# Side-chain changes in an antibody Fv directed at RidA

The target is the enamine deaminase RidA from Micrococcales.

Target sequence: MTTQRKTTTHINPPELHASPLFSWAVRVPAGFDTIHLGGHDGVGPDGAVVGPGMAEQTRQALANLRTTVEAAGAQVTDIVAWRILYVDGADLQEGVAAFGEFWPREAAPPAITVVKVLDVGPPGALVEIEAVAAVAP

Starting Fv, numbered sequentially along each chain: VH: QVQLQQSGPGLVKPSQTLSLTCAISGDSISIEEYLWNWIRQSPSRGLEWLGRIFYSDRWKNDYALSVKSRITINPDTSKNQFSLQLNSVTPEDTAVYYCARSIVTNNSVFDIWGQGTLVTVSS VL: DIQMTQSPSSLSASVGDRVTITCRASQTIYYFLAWYQQKPGKAPKLLIYAFFYLESGVPSRFSGSGSGTDFTLTISSLQPEDFATYYCQQYYSGRTFGQGTKVEIK

Here is the predicted structure of the unmutated complex.
Amino acid sequence: MTTQRKTTTHINPPELHASPLFSWAVRVPAGFDTIHLGGHDGVGPDGAVVGPGMAEQTRQALANLRTTVEAAGAQVTDIVAWRILYVDGADLQEGVAAFGEFWPREAAPPAITVVKVLDVGPPGALVEIEAVAAVAP
Amino acid sequence: QVQLQQSGPGLVKPSQTLSLTCAISGDSISIEEYLWNWIRQSPSRGLEWLGRIFYSDRWKNDYALSVKSRITINPDTSKNQFSLQLNSVTPEDTAVYYCARSIVTNNSVFDIWGQGTLVTVSS
Amino acid sequence: DIQMTQSPSSLSASVGDRVTITCRASQTIYYFLAWYQQKPGKAPKLLIYAFFYLESGVPSRFSGSGSGTDFTLTISSLQPEDFATYYCQQYYSGRTFGQGTKVEIK
């Protein structure tokens, strides 16, 4: 184990469009553990969506993801990449707001892909979130 | 504290060059995290972004299409300043001119502004 | 070419009032919206970015919301220092400001 702290680097070229809600790239140094987080929907313990709205479903999907991240021995801020799938017709702005509430403002945001899809599985589900986390040794 | 202090003449004759300077205190102009902008405000056009410079491997610029043929923004690293030159001015260039900082992670939002300089273009 | 239209162009309000200012984009700008406050003779001051994030040091009575083309700045309980002109700015494509909304004492 070295005496130097290893950290991820968020890469945002000044030539490119910028937003505080995503990074264009995240570099992970050698030796980090990689955790692949599967798709999480806005479902309760019974597997049914918690309500019809994008805000409540996104908040629940993120809460479920936090539970998985912590069970894996990581923190939410260890997430380096997101993939967000949302159903056509869902209110994306409510999803963006829920993400903003969830992610600590002082932490650099992960790389993000947002994709509109026809369906994410559970009946009435509007959103599914998968992620990759990287944990320092 | 990062502060932007503007200087330059407030009266310019038509067809001449408007020239302003923005001095930066509290940070180096060469820090790659920042972009250095000029914005103007007039009753007829409101707030209008004019252009910026930034350092990324070399000094680069971006100019608004409306002024691209007339504008130059230059750094002066030895004085920790950047300038605005707008050629061939007309009375429509009368405005309050601001320098402003933006941050690379939010590069089109302006978090620190200079005090503003009223420039009147008149005979 | 994204145009930003604010409404109203001016309003009068009393201290303690809830004030709502709207900004409409000519096409979707997603979340790429900022709000600025400008007092007479002063530079604009950034209040909100990414349509809802408060800039550091901005009081919690300010909030932002929106839906892709229609955005709202809300002041929950107007204070004497809030009498100013407010501007929205899109930054999805280029950088375009609204024409301003002046908030005056009633």
């Amino acid at each position: 184990m070295t005496t130097q702290r290893k950290t991820t680097t968020h890469i945002n070229p000044p030539e490119l469009h910028a937003s505080p809600l995503f990074s264009w790239a995240v570099r992970v140094p050698a030796g980090f553990d990689t955790i692949h987080l599967g798709g999480h929907d806005g479902v309760g313990p019974d597997g049914a969506v918690v309500g019809p709205g994008m805000a409540e479903q996104t908040r629940q999907a993120l809460a479920n993801l936090r539970t998985t991240v912590e069970a894996a021995g990581a923190q939410v801020t260890d997430i380096v990449a997101w993939r967000i799938l949302y159903v056509d017709g869902a209110d994306l702005q409510e999803g963006v707001a829920a993400f903003g509430e969830f992610w600590p403002r002082e932490a650099a945001p992960p790389a993000i892909t947002v994709v509109k899809v026809l369906d994410v599985g559970p009946p009435g589900a509007l959103v599914e979130i998968e992620a990759v986390a990287a944990v320092a040794p | 504290q990062v502060q932007l202090q503007q200087s330059g003449p407030g009266l310019v004759k038509p067809s001449q060059t408007l020239s302003l300077t923005c001095a930066i205190s509290g940070d180096s102009i060469s820090i790659e995290e920042y972009l250095w902008n000029w914005i103007r405000q007039s009753p007829s056009r409101g707030l209008e972004w004019l252009g910026r410079i930034f350092y990324s491997d070399r000094w680069k610029n971006d100019y608004a299409l409306s002024v691209k043929s007339r504008i130059t923004i230059n750094p002066d690293t030895s004085k920790n300043q950047f300038s605005l030159q707008l050629n061939s001015v007309t009375p429509e260039d009368t405005a309050v001119y601001y320098c402003a900082r933006s941050i690379v992670t939010n590069n089109s939002v302006f978090d620190i502004w200079g005090q503003g300089t009223l420039v009147t273009v008149s005979s | 070419d994204i145009q930003m239209t604010q409404s109203p162009s001016s309003l009068s309000a009393s201290v303690g009032d809830r004030v709502t200012i709207t900004c409409r984009a000519s096409q979707t700008i997603y979340y790429f919206l900022a709000w600025y406050q400008q007092k007479p003779g002063k530079a604009p001051k950034l209040l909100i970015y990414a349509f809802f994030y408060l800039e550091s040091g901005v009081p919690s009575r300010f909030s932002g919301s929106g839906s892709g083309t229609d955005f709202t700045l809300t002041i929950s309980s107007l204070q004497p220092e809030d009498f100013a002109t407010y501007y929205c700015q899109q930054y999805y494509s280029g950088r375009t400001f609204g024409q301003g909304t002046k908030v005056e004492i009633k």

Every structure and outcome described here is a computed prediction, with no binding measurement behind it.

## 1. VL F32V and F52M

This mutant is expected to reduce affinity sharply. In the starting design, VL Phe32 in CDR-L1 rests on target loop residues His17 and Ser19, while VL Phe52 in CDR-L2 covers Ala97 and Gly100 of a target helix. Removing both rings probably weakens two separate patches, but the mutant yields no reliable complex to inspect.

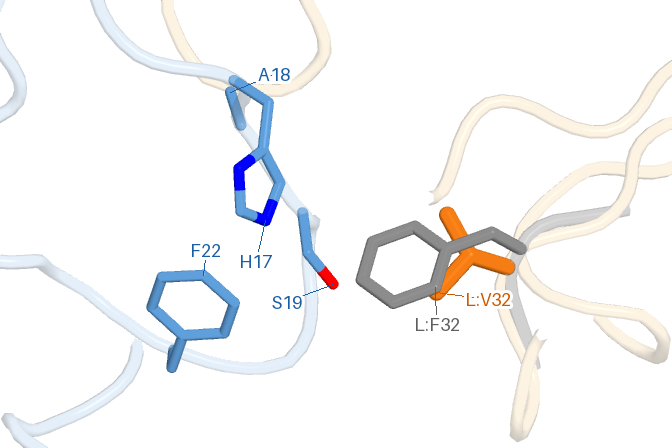
VL F32V beside target His17, Ser19 and Phe22, with the old side chain gray, the new one orange and target residues blue. Dashes in these pictures mark polar contacts in a single prediction; a bond that most other predictions lack is treated as absent in the text.

## 2. VH R52L, F54Y and N107Q

A large reduction in affinity is expected. VH Asn107 in CDR-H3 originally hydrogen-bonds to the backbone of target Pro14 and Leu16. In CDR-H2, VH Phe54 lies against target Pro14 and Glu15, and VH Arg52 grazes that proline. Glutamine's extra methylene could misplace the bonding amide, although the mutant's binding mode is uncertain and any of the changes may be responsible.

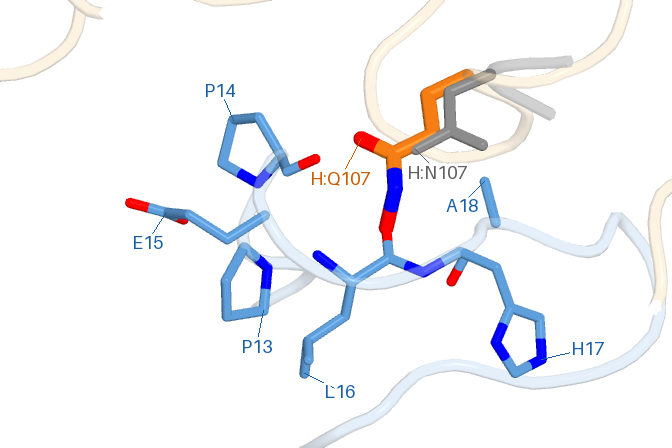
VH N107Q with the target segment from Pro13 to Ala18.

## 3. VH F54L with VL F32N and F52L

Replacing these three phenylalanines is expected to reduce affinity greatly. Their rings cover, respectively, target Pro14 and Glu15, His17 and Ser19, and Ala97 and Gly100. No dependable arrangement emerges for the mutant. Leucine lacks a flat face and asparagine is small and polar, so lost packing is a reasonable inference.

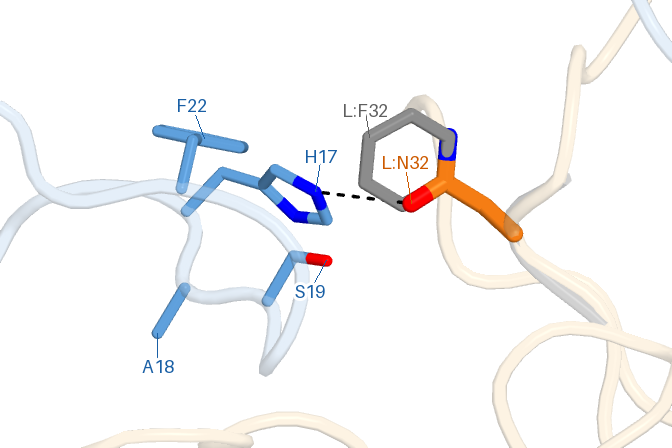
VL F32N near target His17, Ala18, Ser19 and Phe22.

## 4. VH V104T and N107K with VL F32Y

Expected affinity falls steeply, and the Fv cannot be placed with confidence. Threonine adds a hydroxyl where VH Val104 meets target Pro14, as tyrosine does where VL Phe32 meets target His17 and Ser19. Lysine replaces the backbone-binding amide of VH Asn107 with a long, charged chain. These groups may be costly to bury without suitable partners.

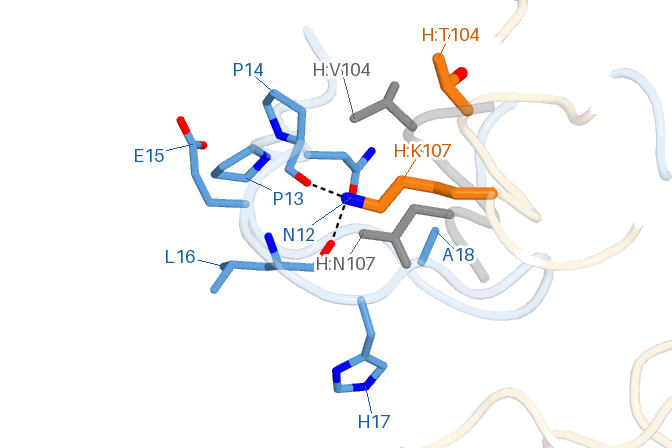
VH N107K and V104T along target residues Asn12 to Ala18.

## 5. VL F51M, F52P and Y53F

These CDR-L2 changes are expected to reduce affinity severely. VL Phe51 and Phe52 lie on the target helix, and VL Tyr53 spans target Pro20, Leu21, Gly100 and Arg105. Proline could distort the binder loop while its neighbours lose a ring and a hydroxyl, but the new contacts are unresolved. The starting design remains the running best.

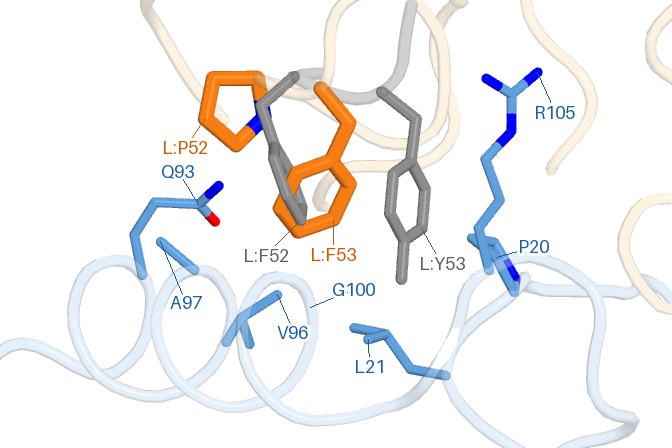
VL Y53F and F52P with target Pro20, Leu21, Ala97, Gly100 and Arg105.

## 6. VL Y91S

This CDR-L3 change is expected to enhance affinity, and the mutant becomes the running best. VL Tyr91 only brushes target His17, Ala18 and Pro20, whereas VL Ser91 makes a backbone hydrogen bond to target His17. Such a bond does not require serine, so the benefit may come from removing a bulky ring that contributes little packing.

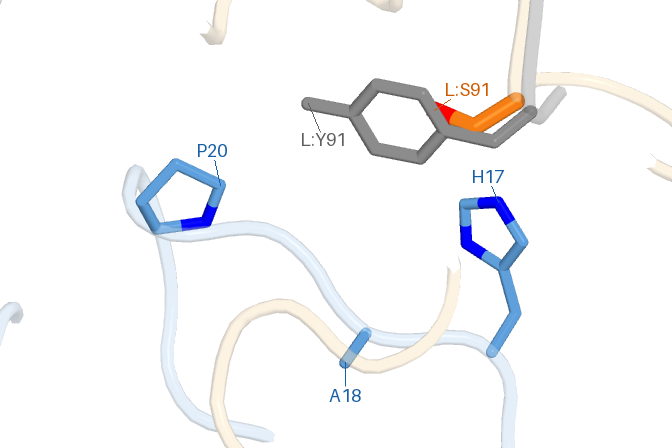
VL Y91S next to target His17, Ala18 and Pro20.

## 7. VL F52L and S91Y

The pair is expected to reduce affinity greatly. VL Leu52 keeps the contact with target Ala97 but no longer reaches target Gly100, where the absence of a side chain suits a flat ring. The restored VL Tyr91 retains the backbone bond to target His17. Poorer helix coverage and renewed bulk may therefore both contribute.

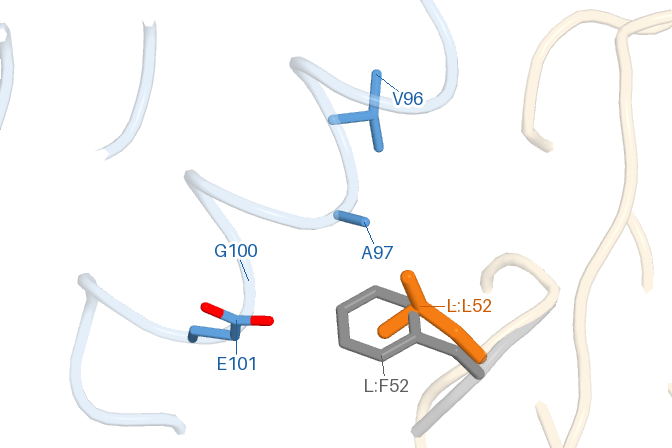
VL F52L facing target Val96, Ala97, Gly100 and Glu101.

## 8. VL F32W

Affinity is expected to stay about the same. Tryptophan keeps the contacts with target His17 and Ser19 and extends to Ala18 and Phe22. Elsewhere, VL Gly68 gains a backbone hydrogen bond to target Gln93, while VL Tyr53 loses its bond to the backbone of target Gly100. Gains and losses may cancel, and the running best is unchanged.

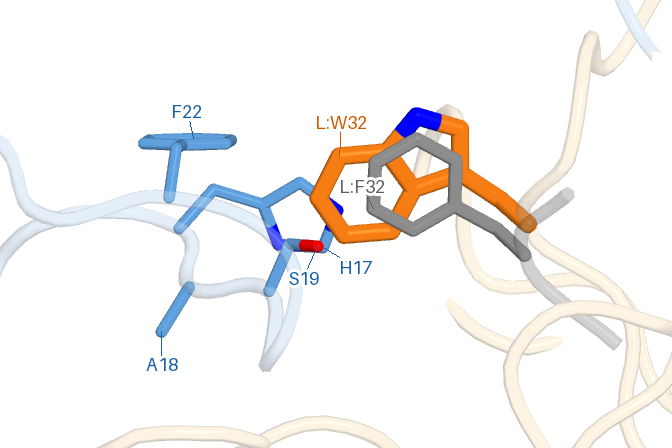
VL F32W among target His17, Ala18, Ser19 and Phe22.

## 9. VL Y30E

Glutamate at this CDR-L1 position leaves expected affinity essentially unaltered and is not adopted. Both the old and new residues hydrogen-bond to target Gln93 through their backbone, which plausibly explains why such different side chains are tolerated.

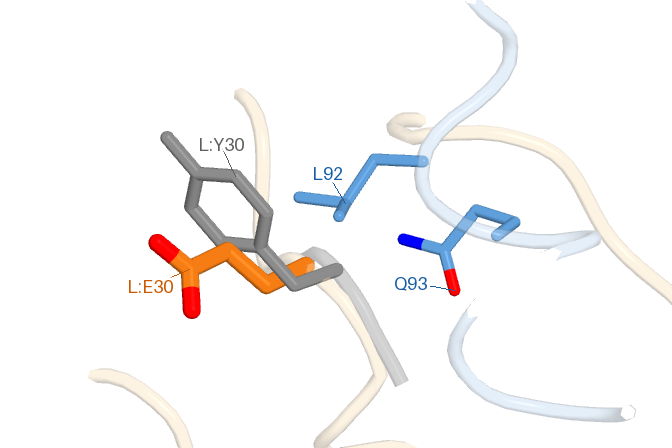
VL Y30E beside target Leu92 and Gln93.

## 10. VH K60R and N106L with VL Y49I

Together these changes are expected to reduce affinity sharply. In the running best, VH Lys60 forms a salt bridge with target Glu15, while VH Asn106 and the framework residue VL Tyr49 flank target Pro20. Arginine preserves the charge, so altered shape around the proline is one possible cause, though no trustworthy complex is available to check it.

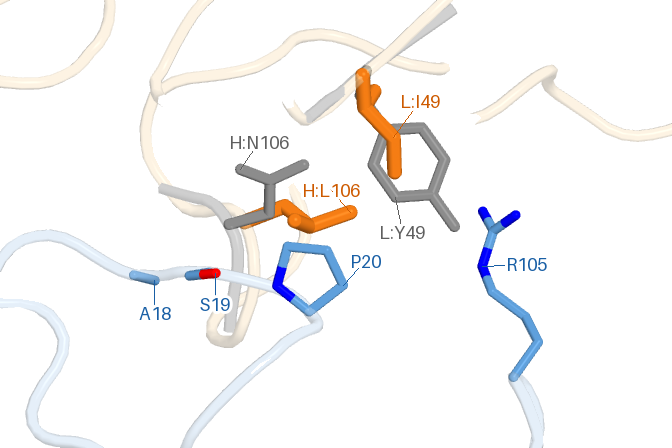
VH N106L and VL Y49I with target Ala18, Ser19, Pro20 and Arg105.

## 11. VH V104Y

Reduced affinity is expected from this CDR-H3 change. VH Val104 sits against target Pro14, but tyrosine contacts target Asn12 instead. The compact, nonpolar valine seems to match the proline ring better than a long aromatic side chain does, and it is retained.

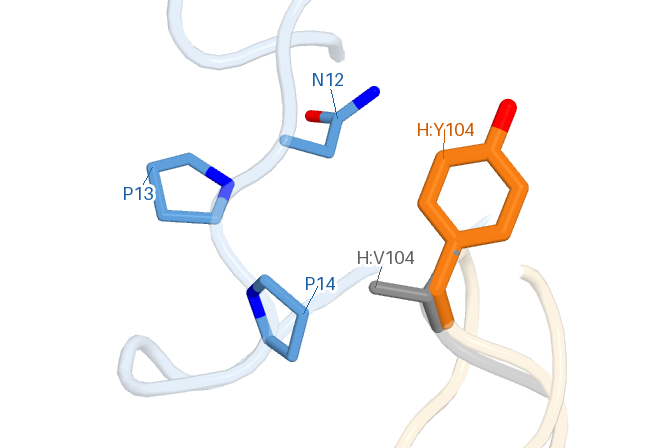
VH V104Y near target Asn12, Pro13 and Pro14.

## 12. VH N106G with VL S91M and Y92F

The expected result is a large loss of affinity, with no well-defined binding mode. Glycine removes the side chain that touches target Pro20 and may loosen CDR-H3. Methionine returns bulk to VL position 91 near target His17, a residue that VL Tyr92 only skims. The individual effects cannot be separated.

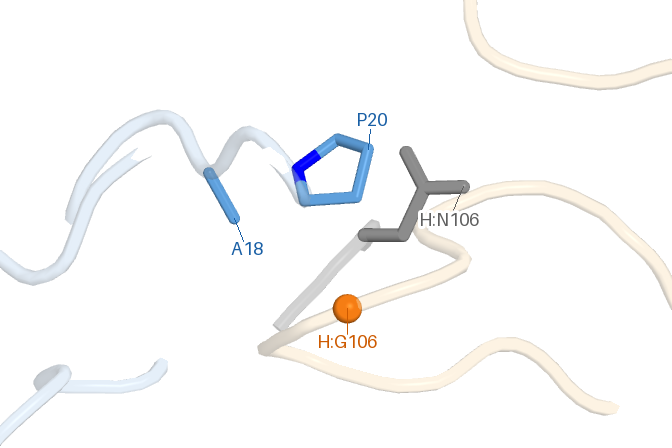
VH N106G, laid onto the earlier design's pose, with target Ala18 and Pro20.

## 13. VH S56H with VL F32W

This combination is expected to enhance affinity, and both changes enter the running best. In CDR-H2, VH Ser56 contacts only target Pro14; histidine also lies against target Glu15 and hydrogen-bonds to it. VL Trp32 again spreads over target His17, Ala18, Ser19 and Phe22. Elsewhere, VH Ser108 bonds to target His17, VL Phe51 meets target Val96, and the VL Gly68 backbone bonds to target Gln93.

Since VL F32W alone is neutral, the gain probably depends on the histidine, whose ring offers both packing surface and a hydrogen-bond donor. It may act alone or together with the tryptophan.

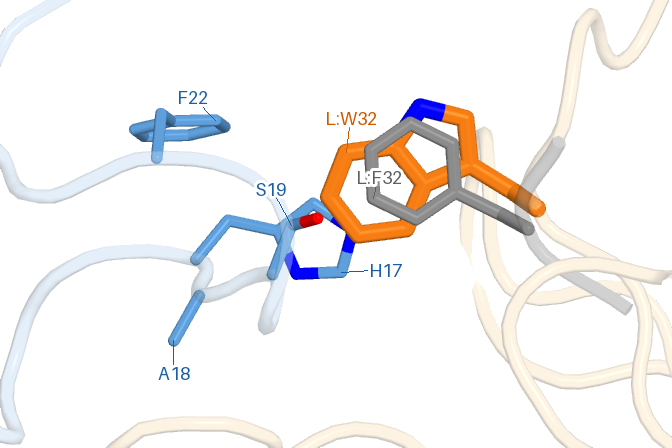
VL F32W with target His17, Ala18, Ser19 and Phe22.

## 14. VL Y49D, F51L and Y53L

These changes are expected to reduce affinity. VL Asp49 still touches target Pro20, putting a charge beside a nonpolar ring. VL Leu51 loses target Val96 and scarcely reaches Gln93, while VL Leu53 keeps target Arg105 but trades Leu21 and Gly100 for Pro20. The contact of VL Tyr31 with target Ser19 and the VL Gly68 bond also disappear. New packing of VL Ala50 against target Pro20 and Leu21 apparently cannot replace the aromatic coverage.

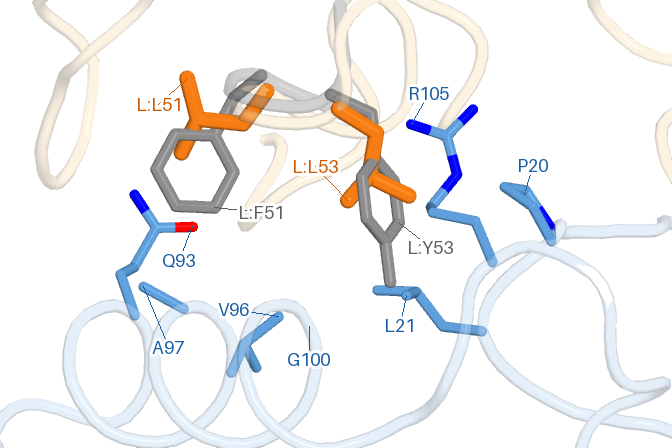
VL Y53L and F51L with target Pro20, Leu21, Gln93, Val96, Gly100 and Arg105.

## 15. VH I103P with VL Y31F and L54I

Enhanced affinity is expected, and all three changes are carried forward. VL Phe31 gives up tyrosine's hydrogen bond to target Ser19 but keeps its packing against target Ser19, Leu21 and Val96 and adds Phe22, a largely nonpolar setting that may suit it. VL Ile54 preserves the backbone bond to target Arg105. Neither residue at VH position 103 makes a lasting target contact, though proline may stiffen CDR-H3.

Elsewhere, VH Asn107 gains a main-chain bond with target Ala18, VL Ala50 meets target Leu21, and VL Tyr53 meets target Pro20. VH Ser108 and VL Ser91 lose their bonds to target His17. No single change can be credited with the net gain.

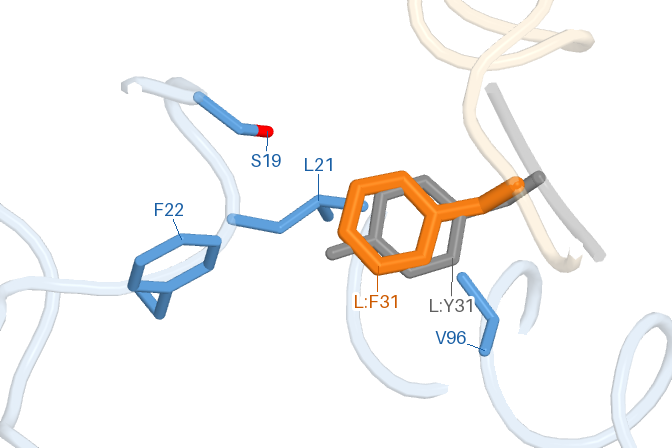
VL Y31F among target Ser19, Leu21, Phe22 and Val96.

## 16. VH R52W and N106A

This mutant is expected to reduce affinity greatly. Tryptophan introduces a rigid ring system where VH Arg52 lightly touches target Pro14, and alanine shortens a side chain resting on target Pro20. Crowding at one site and a gap at the other are possible, but the modelled complex is too uncertain to tell.

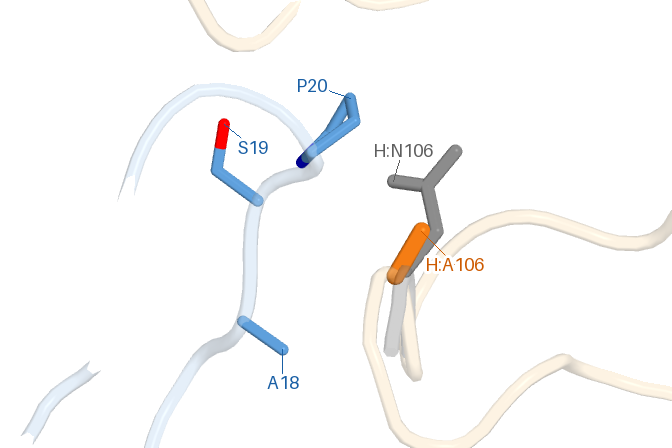
VH N106A beside target Ala18, Ser19 and Pro20.

## 17. VH N106M with VL F51L and F52S

A steep reduction in affinity is expected, and no convincing placement is found. In the running best, VL Phe52 covers target Leu21, Val96, Ala97 and Gly100, and VL Phe51 covers target Gln93 and Val96. Smaller side chains probably leave this surface exposed, while methionine may fit target Pro20 less well than VH Asn106 does.

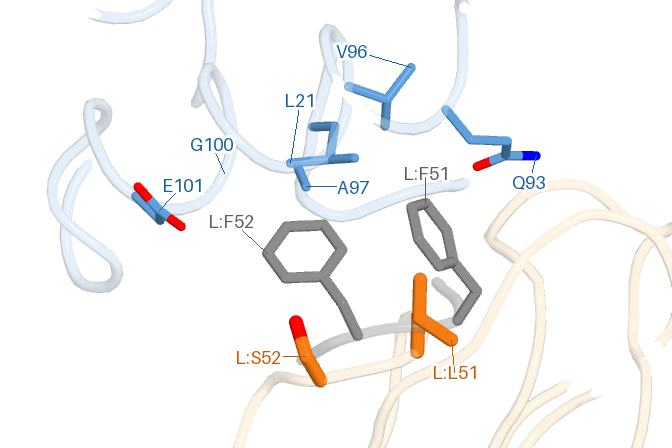
VL F52S and F51L with target Leu21, Gln93, Val96, Ala97 and Gly100.

## The resulting design and what the predictions favor

Mutant 15 is the best overall and is expected to have much higher affinity than the starting Fv. It carries VH S56H and I103P with VL Y31F, F32W, L54I and Y91S.

Final sequence: VH: QVQLQQSGPGLVKPSQTLSLTCAISGDSISIEEYLWNWIRQSPSRGLEWLGRIFYHDRWKNDYALSVKSRITINPDTSKNQFSLQLNSVTPEDTAVYYCARSPVTNNSVFDIWGQGTLVTVSS VL: DIQMTQSPSSLSASVGDRVTITCRASQTIYFWLAWYQQKPGKAPKLLIYAFFYIESGVPSRFSGSGSGTDFTLTISSLQPEDFATYYCQQSYSGRTFGQGTKVEIK

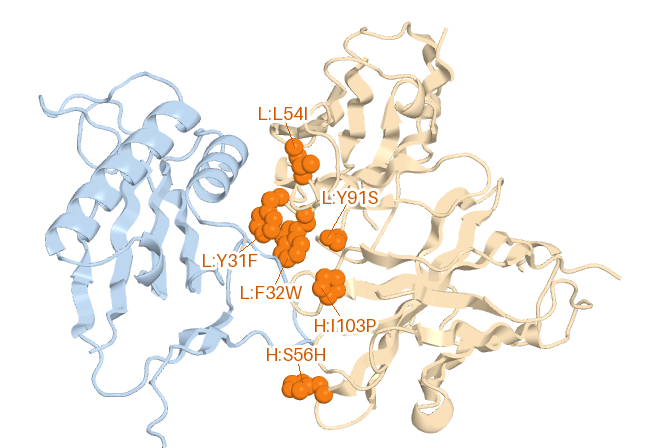
The whole final complex, with the target pale blue, the binder pale orange and side chains that differ from the start as orange spheres.

Along the target loop from Pro14 to Pro20, the predictions favor close packing combined with well-placed polar groups. VH Phe54 and the compact VH Val104 cover target Pro14, while VH His56 and Lys60 offer target Glu15 a hydrogen bond and a positive charge. The short amide of VH Asn107 engages the loop's backbone, and VH Asn106 and VL Tyr49 flank target Pro20.

Across target Leu21, Phe22 and the helix from Gln93 to Gly100, they favor aromatic faces at VL positions 31, 32, 51, 52 and 53, with either phenylalanine or tryptophan serving at 32. Serine is preferred to tyrosine at VL 91, whereas VL 30 and 54, which bond through their backbones, tolerate the replacements tried.

The predictions argue against bulk at VH 104 and against trading the VL rings at 32 and 51 to 53 for nonaromatic side chains. They also disfavor every mutant that replaces VH Phe54, Asn106 or Asn107, although these replacements, like those VL ring losses, occur only alongside other changes.